The target is the tRNA G18 (ribose-2'-O)-methylase SpoU from Pseudoteredinibacter, or possibly one domain of it. Enzymes of this family methylate the ribose of guanosine 18 in tRNA.

Target sequence: MTSSDRQLEHHEHRAESTLGPGLSFLLHNIESPSNVGALFRCADALGCEHIYLSGSTAAPPNRKLRKASRSAELYVSYSKHNHFEDLLDTLKENRVLTLALELSVNSIALENFVLDKKYQSICLVPGSENHGLDEKLLNACEQAVYIPMRGHNSSMNIATACAIAAYRLQQG

The binder is an antibody Fv, a heavy-chain and a light-chain variable domain, with residues numbered sequentially along each chain.

Starting sequence: VH: EVQLQQSGAELVKPGASVKLSCTASGFSIEDGYLHWVKQRPEKGLEWIGRIVPRKGEIKYDPKFQDKATITADTSSNTAYLQLSSLTSEDTAVYYCAGEDEDGDEYWGQGTTLTVSS VL: DIQMTQSPASLSASVGETVTITCRASGNVDDEVAWYQQKQGKSPQLLVYNADELADGVPSRFSGSGSGTQYSLKINSLQPEDFGSYYCQHEDDDSITFGGGTKLEIK

Backbone model:
């Protein structure tokens, strides 16, 4: 007997999941439309609830964003915001944990993070590619986590970092 | 092969309405953006509007807000441009342009509309 | 409301020459500028997007540049197939705006 394997089409194996807390992203002053598009693709794949686009972050329509997202921006809810302060207040009122993805004095390793049960969902807040997280925004976030790095390069692409963090957070 | 096929040339009288079509092959219009563009003889390109069928979202240039109606039928993979109250200023070539899920852009061959008494 | 002012309106050049077409935006467009080529009797084709990214299949003799409000399309070593009309274009979440066009003719 030779048992062969085959690739499945997406419609043949689409996960139905109410895994862990709902996730959203706050993308403040992200410099690359391609990174925004990659995050849309990640958010669609993981079933994330919303993307907040703040400050100078590119928003759909954008050709470079769309090439990276492969139409994911059509499936994922998003909104544009000139400033993040009022948004953060709204998130807090709705029991959404604002969780910075940044190595900082008060950050903890992602694998040690446990969501306090008073929160209904998480809004993950990465830093920009070249400038990290705005200090005012970092200090306004309720908690911070980082992904421990073992290699020689001190940084990871922000879309990749967000995908790792989002997947880990959905598993509890 | 990916392409956008537009309906044939139209000759219509002033005051009438016309409905032009644009059918996609090789990709689904539901997974992208579909635009309409006007070009009068020896003139530049004018954006009319766009439709995002999955979101049901339609936007128009203000100049065309009361002239054009953009619709789509995802089951036939076809977008439409309806132009009303036609005048000689509506005589032009009309293009559809769309993007597939990878963001690659395609243009139809154009439909010539002539408005003449 | 962003307007795109394109110059020159027409340009004559010989095969082998280098030409530059410019486009000025009425406000900062954050590199969201595209360039199109339209040959006589044909539909437009995308050449450049995001100010300086070549579309697939576009020869490397084409290049885009610029930032803020000033953008350019440069064509090195013109070939016979490069003659036609060129348009710059800006897109935002509400609209698309084309420049007035540049007709590039053989001298």
């Amino acid at each position: 007997m030779t048992s062969s394997d085959r690739q499945l089409e997406h419609h043949e194996h689409r996960a139905e999941s109410t895994l862990g807390p709902g996730l959203s992203f706050l993308l403040h002053n992200i410099e690359s439309p391609s990174n925004v598009g990659a995050l849309f693709r990640c958010a669609d794949a993981l079933g994330c609830e919303h993307i907040y686009l703040s400050g100078s972050t590119a928003a759909p329509p954008n050709r470079k964003l769309r090439k990276a997202s492969r139409s994911a921006e059509l499936y994922v809810s998003y909104s544009k915001h000139n400033h993040f302060e009022d948004l953060l207040d709204t998130l807090k009122e709705n029991r959404v944990l604002t969780l910075a993805l940044e190595l900082s004095v008060n950050s903890i390793a992602l694998e040690n993070f446990v969501l306090d049960k008073k929160y209904q969902s998480i809004c993950l807040v990465p830093g920009s590619e070249n400038h990290g997280l705005d200090e005012k925004l970092l200090n306004a976030c309720e908690q911070a986590v980082y992904i421990p790095m073992r290699g020689h390069n001190s940084s990871m692409n922000i879309a990749t970092a967000c995908a790792i963090a989002a997947y880990r957070l959905q598993q509890g | 092969e990916v392409q956008l096929q537009q309906s044939g040339a139209e000759l219509v009288k002033p005051g009438a309405s016309v409905k032009l079509s644009c059918t996609a092959s090789g990709f689904s219009i539901e997974d992208g953006y579909l635009h309409w563009v006007k070009q009068r003889p020896e003139k530049g390109l004018e954006w009319i509007g766009r439709i995002v069928p999955r979101k049901g979202e339609i936007k128009y240039d203000p100049k065309f807000q009361d002239k054009a109606t953009i619709t789509a039928d995802t089951s036939s993979n076809t977008a439409y441009l309806q132009l009303s109250s036609l005048t000689s200023e509506d005589t032009a070539v009309y293009y559809c342009a769309g993007e597939d899920e990878d963001g690659d852009e395609y243009w139809g061959q154009g439909t010539t509309l002539t408005v003449s008494s | 409301d962003i307007q795109m002012t394109q110059s020159p309106a027409s340009l004559s050049a010989s095969v082998g020459e280098t030409v530059t077409i410019t486009c000025r935006a009425s406000g900062n467009v954050d590199d969201e500028v595209a360039w199109y080529q339209q040959k006589q009797g044909k539909s437009p084709q995308l050449l450049v997007y995001n100010a300086d990214e070549l579309a697939d299949g576009v020869p490397s003799r084409f290049s885009g540049s610029g930032s803020g409000t000033q953008y350019s399309l440069k064509i090195n070593s013109l070939q016979p197939e490069d003659f036609g009309s060129y348009y710059c274009q800006h897109e935002d979440d509400d609209s698309i705006t084309f420049g007035g066009g540049t007709k590039l003719e053989i001298k």

The site centers on a helix rich in positive charge (Arg63, Lys64, Arg66, Lys67), with Pro61 and Asn62 just before it and Arg70 and Ser71 just after. Leu74 and Tyr75 add a greasier patch, and Lys80 lies on a nearby strand. The starting design meets this surface with many acidic side chains and several tyrosines.

Every structure and every verdict below is computed, not measured: a model predicts the complex, and its scoring of the interface stands in for binding.

## Variant 1: heavy-chain K55R and D100Y

What happens when Lys55 in CDR-H2, which packs on target Leu74, becomes arginine, and Asp100 in CDR-H3, which only grazes Ser71, becomes tyrosine?

Result: Predicted affinity is essentially unchanged, and the parent sequence stays. Arg55 reaches the backbone of Val76 and packs on Tyr78, while Tyr100 finds no steady partner. Elsewhere, heavy-chain Asp31 and Glu101 lose backbone hydrogen bonds to Ser71. The new contacts probably offset the lost ones.

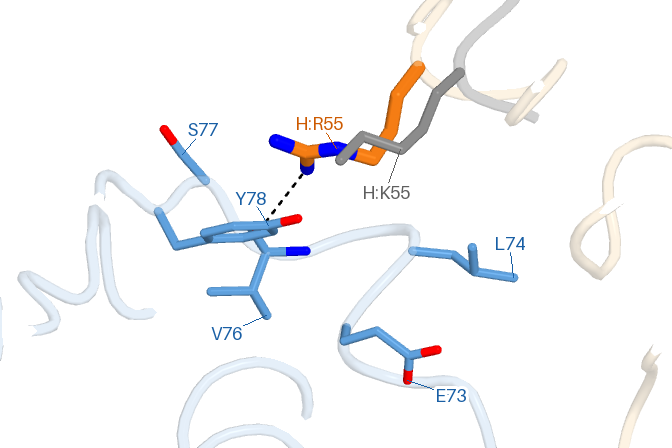
Close-up of heavy-chain K55R near target Leu74, Val76 and Tyr78, with the old side chain in gray, the new one in orange and the target's residues in blue. These views use one predicted model apiece and draw its polar contacts as dashes; the description keeps to bonds found in a majority of the models.

## Variant 2: light-chain Y49M and E91K

Light-chain Tyr49, a framework residue beside CDR-L2, packs on target Arg63 and Lys67. Glu91 in CDR-L3 packs on Pro61. Can methionine and lysine replace them?

Result: This is a far poorer predicted binder, so neither change is kept. The model settles on no reliable placement for either new side chain. A plausible reason is that Lys91 brings positive charge to an already positive surface, but the two changes are not separated.

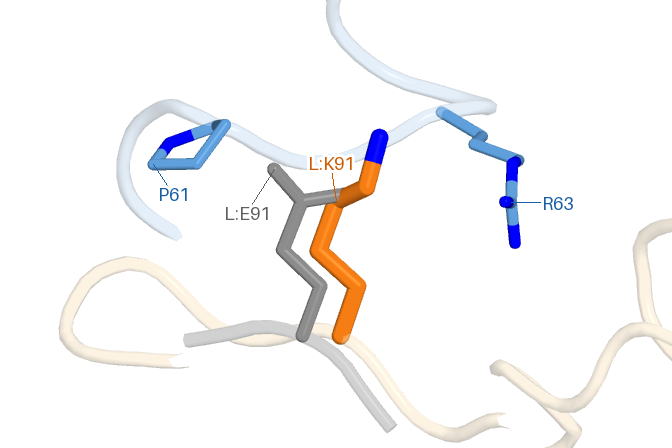
Close-up of light-chain E91K with target Pro61 and Arg63.

## Variant 3: heavy-chain Y33S and light-chain Y49F

Heavy-chain Tyr33 in CDR-H1 packs on target Arg66 and Leu74 and hydrogen-bonds to Glu73. What if it shrinks to serine, while light-chain Tyr49 loses only its hydroxyl?

Result: The predicted effect is strongly negative, and the parent sequence stands. With no dependable pose, the new contacts cannot be read. Serine is too small to replace tyrosine's broad ring, which may account for part of the loss.

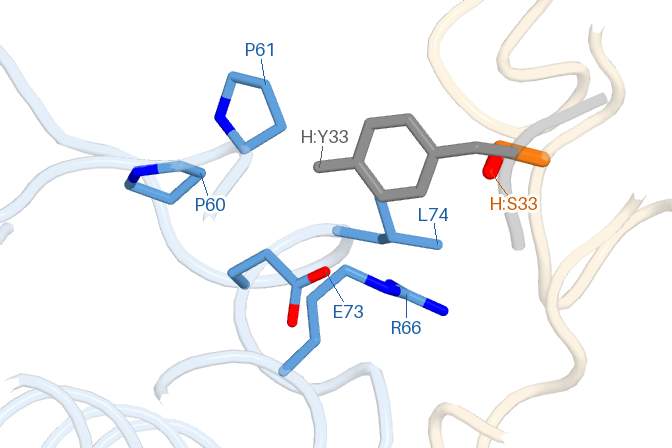
Close-up of heavy-chain Y33S, laid onto the earlier design's pose, with target Arg66, Glu73 and Leu74.

## Variant 4: heavy-chain R54K, K55F, D100T and D102A

In CDR-H2, Arg54 packs on target Leu74 and Tyr75 and hydrogen-bonds to Tyr75, next to Lys55 on Leu74. In CDR-H3, Asp102 forms a salt bridge with Arg70, and Asp100 makes little contact. Do lysine, phenylalanine, threonine and alanine serve at these four positions?

Result: A large predicted loss follows, and all four changes are dropped. The modelled interface is too uncertain to show what replaces the old contacts. Losing two acids opposite a basic surface may contribute, though the changes cannot be told apart.

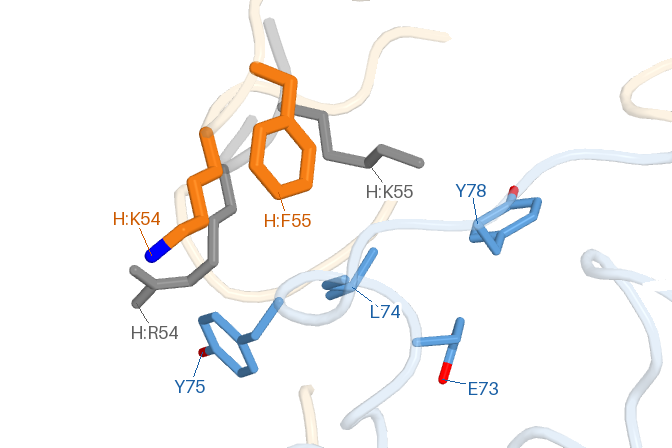
Close-up of heavy-chain R54K and K55F with target Glu73, Leu74, Tyr75 and Tyr78.

## Variant 5: heavy-chain K55R, E99Y, G103L and E105Q

K55R returns, now with three CDR-H3 changes. Glu99 pairs with target Arg66, Glu105 pairs with Arg63, and Gly103 sits lightly against Arg66 and Lys67. What does this combination do?

Result: It is expected to be a much weaker binder, and the parent sequence remains. No trustworthy pose emerges. Since K55R appears in the neutral first variant, the CDR-H3 changes are the likelier source; two of them remove negative charge that faces arginines.

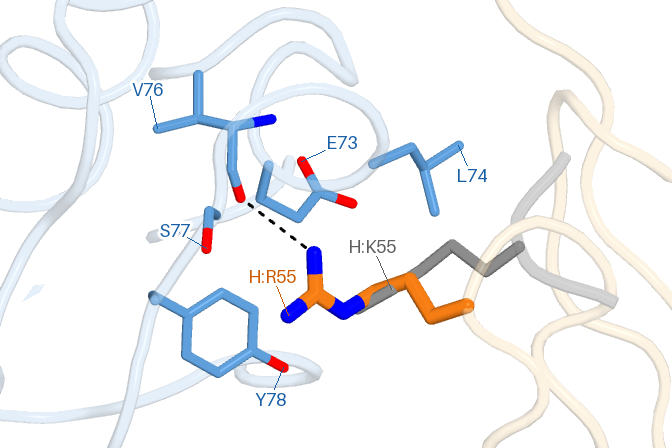
Close-up of heavy-chain K55R with target Glu73, Leu74, Val76 and Tyr78.

## Variant 6: heavy-chain D31S and E101Y, light-chain Y49I and D93S

Heavy-chain Asp31 and Glu101 both hydrogen-bond to target Ser71, and Asp31 also bonds to Tyr75. Light-chain Asp93 in CDR-L3 pairs with Lys80. Can serine, tyrosine, isoleucine and serine take over at positions 31, 101, 49 and 93?

Result: No clear predicted change appears, so the parent sequence is retained. Tyr101 keeps a backbone hydrogen bond to Ser71 and packs on it, Ile49 still packs on Arg63, and Ser93 hydrogen-bonds to Lys80. Ser31 makes only slight contact. The surviving contacts may compensate for those that disappear.

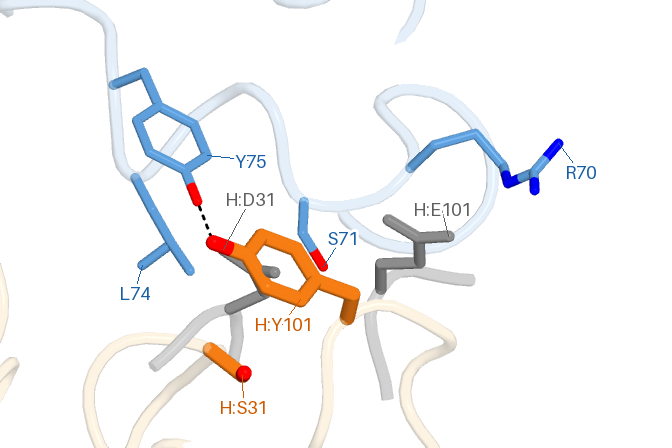
Close-up of heavy-chain D31S and E101Y with target Arg70, Ser71, Leu74 and Tyr75.

## Variant 7: heavy-chain E101L and light-chain Y49F

Heavy-chain Glu101 meets target Ser71 through its backbone. Does a greasy leucine work there, paired with phenylalanine at light-chain position 49?

Result: Predicted affinity decreases, and both changes are set aside. The model gives no firm view of either new side chain. Leucine is a poor match for a polar, charged neighborhood, but Y49F could equally be involved.

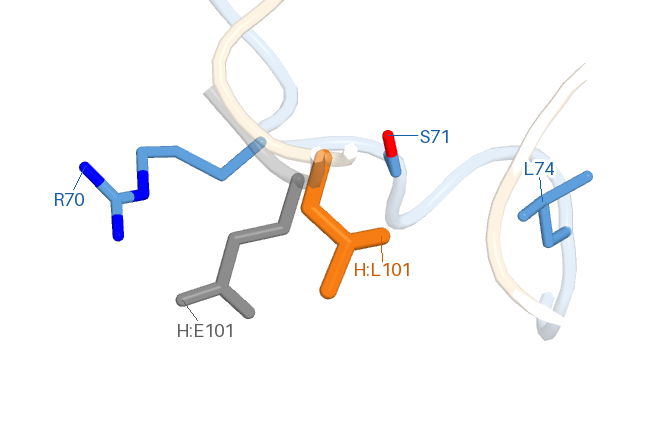
Close-up of heavy-chain E101L with target Arg70, Ser71 and Leu74.

## Variant 8: heavy-chain R50Y and E101Q, light-chain A34S and Q89E

Heavy-chain Arg50 at the edge of CDR-H2 touches target Pro61 lightly, as light-chain Ala34 in CDR-L1 does Arg63. Light-chain Gln89 in CDR-L3 hydrogen-bonds to Arg63. How does the interface take tyrosine, glutamine, serine and glutamate at positions 50, 101, 34 and 89?

Result: This is a poorer predicted binder, and the parent sequence carries on. The new side chains have no reliable positions, so the contacts do not explain the drop. Even an added acid near Arg63 does not rescue the combination.

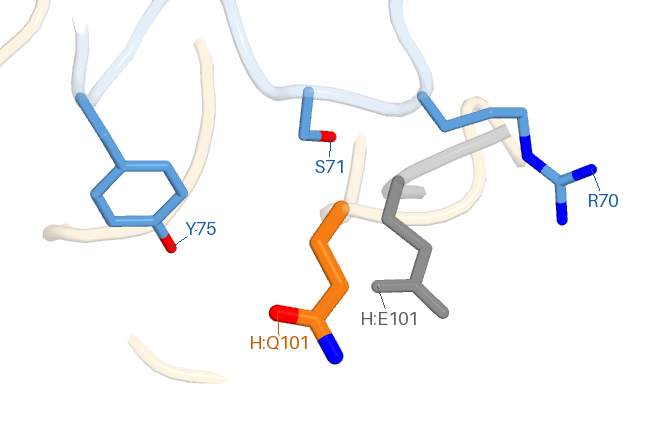
Close-up of heavy-chain E101Q with target Arg70, Ser71 and Tyr75.

## Variant 9: heavy-chain G32L, Y33L, D102N and G103R

Two CDR-H1 positions become leucine, including Tyr33 on target Arg66 and Leu74. In CDR-H3, Asp102 loses its charge and Gly103 becomes arginine. Is the surface receptive?

Result: The predicted loss is large, and nothing is carried forward. Again the pose is unresolved. Arg103 would add positive charge near Arg66 and Lys67, an unfavorable pairing that may weigh on the result alongside the other changes.

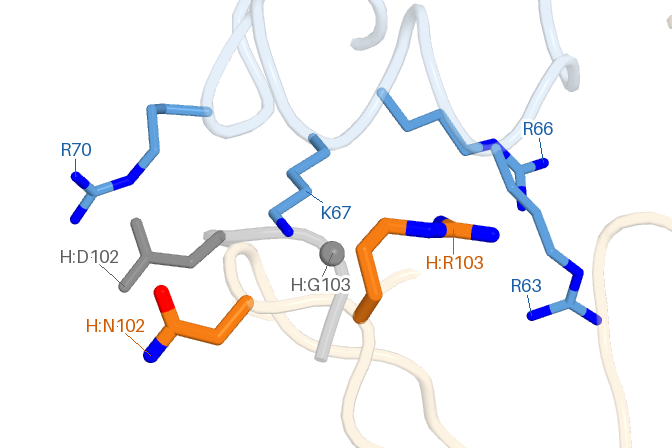
Close-up of heavy-chain D102N and G103R with target Arg63, Arg66, Lys67 and Arg70.

## Variant 10: heavy-chain E101K and light-chain D30N

Position 101 now reverses its charge, from glutamate to lysine, close to target Ser71 and Arg70. Light-chain Asp30 in CDR-L1, which has no steady contact, becomes asparagine. What follows?

Result: The variant is expected to be a stronger binder, and both changes enter the parent sequence. Lys101 packs on Arg70 but gives up the hydrogen bonds to Ser71, while light-chain Glu91 gains a salt bridge with Arg63. Placing lysine beside arginine is not an obvious charge match, so the contacts only partly explain the gain.

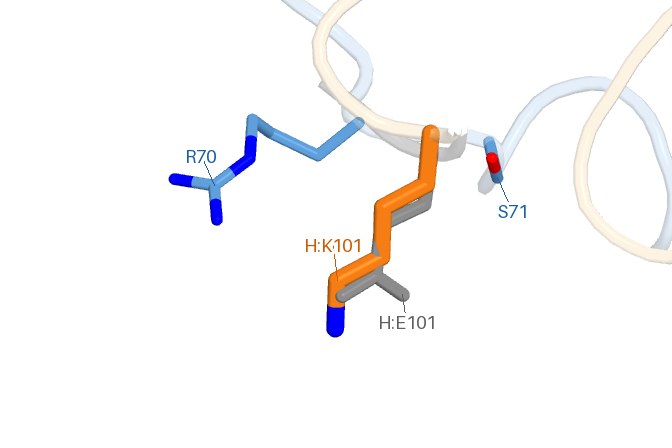
Close-up of heavy-chain E101K with target Arg70 and Ser71.

## Variant 11: heavy-chain E99D and D102A, light-chain E53I and D94K

Heavy-chain Glu99 pairs with target Arg66, and Asp102 with Arg70. Light-chain Glu53 in CDR-L2 pairs with Lys64, while Asp94 in CDR-L3 has no steady contact. What if these become aspartate, alanine, isoleucine and lysine?

Result: There is a further predicted gain, and all four changes join the parent sequence. Asp99 keeps the Arg66 salt bridge, Ile53 packs on Lys64, and Lys101 regains a backbone hydrogen bond to Ser71. Ala102 gives up its salt bridge. The retained charge pair and new packing may outweigh that loss, but no single change can claim the credit.

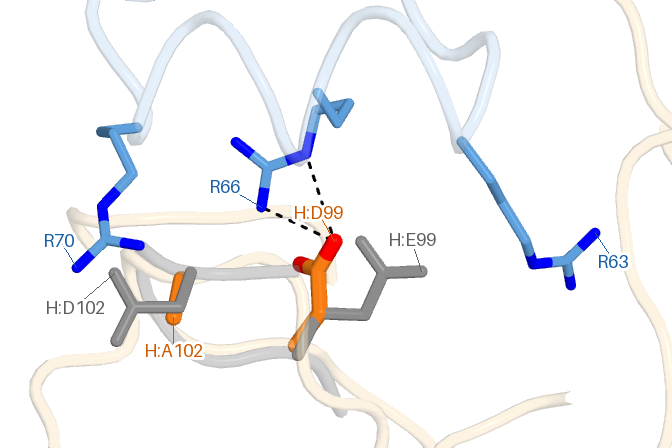
Close-up of heavy-chain E99D and D102A with target Arg63, Arg66 and Arg70.

## Variant 12: heavy-chain Y33R and D100W

In the updated parent sequence, heavy-chain Tyr33 packs on target Pro61, Arg66 and Leu74, and the backbone of Asp100 hydrogen-bonds to Arg66. Can arginine and tryptophan do as well?

Result: Predicted affinity falls, and the parent sequence holds. Arg33 gains a salt bridge with Glu73 but sits near the like-charged Arg66, a probable cost. Trp100 barely touches Ser71, and the backbone bond to Arg66 is gone.

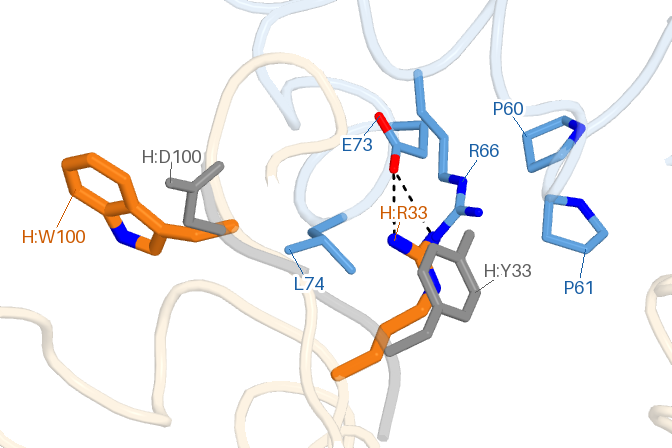
Close-up of heavy-chain Y33R and D100W with target Pro61, Arg66, Glu73 and Leu74.

## Variant 13: heavy-chain R50L and light-chain D92G

Heavy-chain Arg50 and light-chain Asp92 in CDR-L3 each brush target Pro61. Do leucine and glycine matter here?

Result: The predicted effect is about neutral, and neither change is adopted. Both new residues lack steady contacts. As the originals contribute little, a small effect is unsurprising, even though Lys101 loses its packing on Arg70.

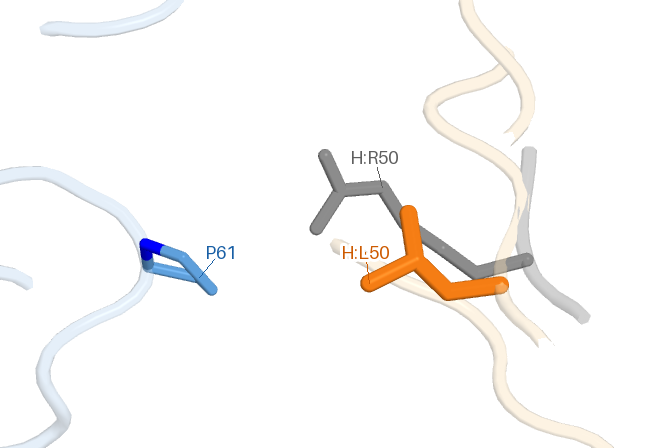
Close-up of heavy-chain R50L with target Pro61.

## Variant 14: heavy-chain R50Y, light-chain E32K, Y49D and E91V

Light-chain Glu32 in CDR-L1 hydrogen-bonds to target Asn62, and Glu91 pairs with Arg63. What if they become lysine and valine, while light-chain Tyr49 turns acidic and heavy-chain Arg50 turns aromatic?

Result: It is a far poorer predicted binder, and the parent sequence is unchanged. Asp49 does form a salt bridge with Arg63, but Lys32 has no steady contact and Val91 barely touches its neighbors. Removing acids at 32 and 91 probably suits this basic surface badly.

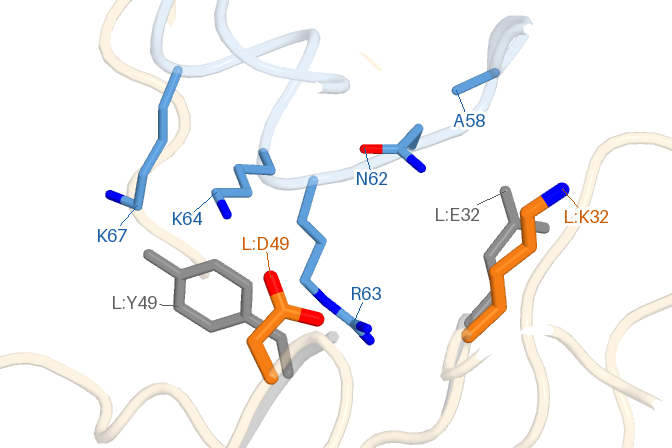
Close-up of light-chain E32K and Y49D with target Asn62, Arg63, Lys64 and Lys67.

## Variant 15: heavy-chain R54S and light-chain I53M

Heavy-chain Arg54 packs on target Leu74 and Tyr75, and light-chain Ile53 on Lys64. Are serine and methionine adequate substitutes?

Result: Predicted binding stays level, so the parent sequence is kept. Ser54 makes only faint contact, whereas Met53 still packs on Lys64, joined by light-chain Tyr49 and Asn50. That added packing may balance the shorter side chain at 54.

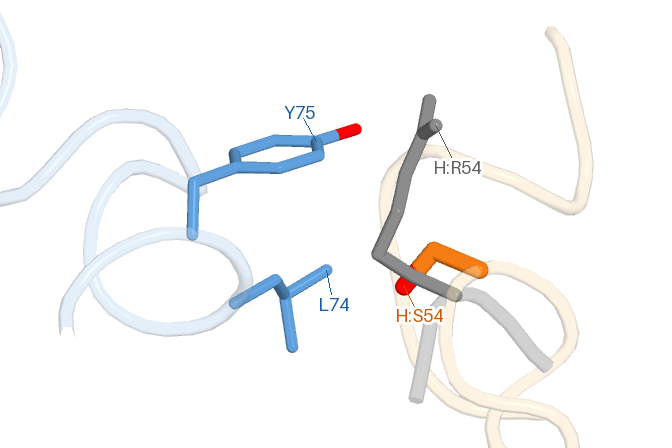
Close-up of heavy-chain R54S with target Leu74 and Tyr75.

## Variant 16: heavy-chain R54L and D100F, light-chain I53L and E91N

Here Arg54 and Ile53 both become leucine, Asp100 becomes phenylalanine, and light-chain Glu91 becomes the neutral asparagine. How does the interface respond?

Result: The variant is expected to be a weaker binder, and its changes are discarded. Leu54 still packs on target Leu74 and Tyr75, but Leu53 hardly meets Lys64 and Asn91 loses the salt bridge with Arg63. Losing that charge pair is a likely contributor, not a proven cause.

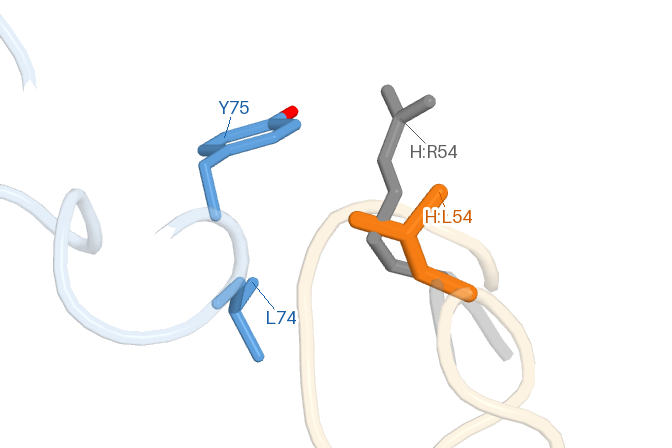
Close-up of heavy-chain R54L with target Leu74 and Tyr75.

## The final design

The best design is the parent sequence as it stands after variant 11, carrying heavy-chain E99D, E101K and D102A and light-chain D30N, E53I and D94K. It is a far better predicted binder than the starting design, although its modelled interface is only moderately certain.

Final sequence: VH: EVQLQQSGAELVKPGASVKLSCTASGFSIEDGYLHWVKQRPEKGLEWIGRIVPRKGEIKYDPKFQDKATITADTSSNTAYLQLSSLTSEDTAVYYCAGDDKAGDEYWGQGTTLTVSS VL: DIQMTQSPASLSASVGETVTITCRASGNVNDEVAWYQQKQGKSPQLLVYNADILADGVPSRFSGSGSGTQYSLKINSLQPEDFGSYYCQHEDDKSITFGGGTKLEIK

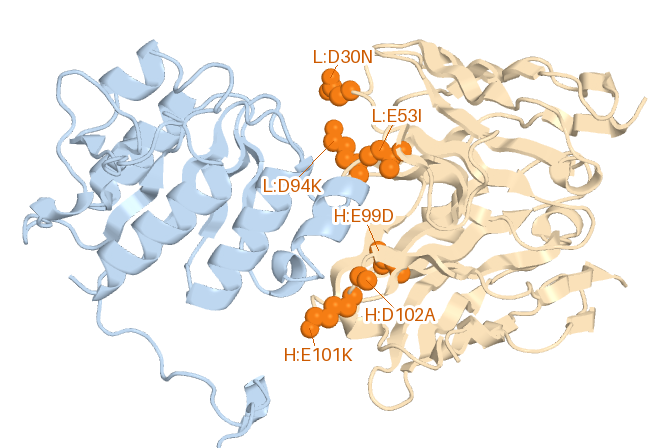
The whole final complex, with the target in pale blue, the binder in pale orange and the side chains that differ from the start as orange spheres.

## What this target wants from a binder

The predictions favor acidic side chains placed against the basic helix. In the final model, heavy-chain Asp99, Asp104 and Glu105 pair with target Arg66, Lys67 and Arg63, while light-chain Glu91 pairs with Arg63 and Asp93 with Lys80. Light-chain 91 has the most consistent record: lysine, valine and asparagine all appear in losing variants, always with other changes. More acid is not always better, however, since the final design does without it at heavy-chain 101 and 102 and light-chain 53.

Heavy-chain 33 favors tyrosine, which combines packing with a hydrogen bond to Glu73; serine, leucine and arginine all occur in losing combinations. Light-chain 49 also favors tyrosine, though isoleucine appears in a neutral variant. At heavy-chain 101, lysine is the best option seen, tyrosine seems tolerable, and leucine and glutamine look less promising. Light-chain 53 suits isoleucine or methionine packed on Lys64.

Heavy-chain 50, 54 and 55 look more forgiving, as each accepts a substitution in some neutral variant. The predictions advise against extra positive charge facing the helix, and against bulk at heavy-chain Gly103, where leucine and arginine both coincide with large losses. Because most changes are tried together, these are leanings to test one position at a time, not settled rules.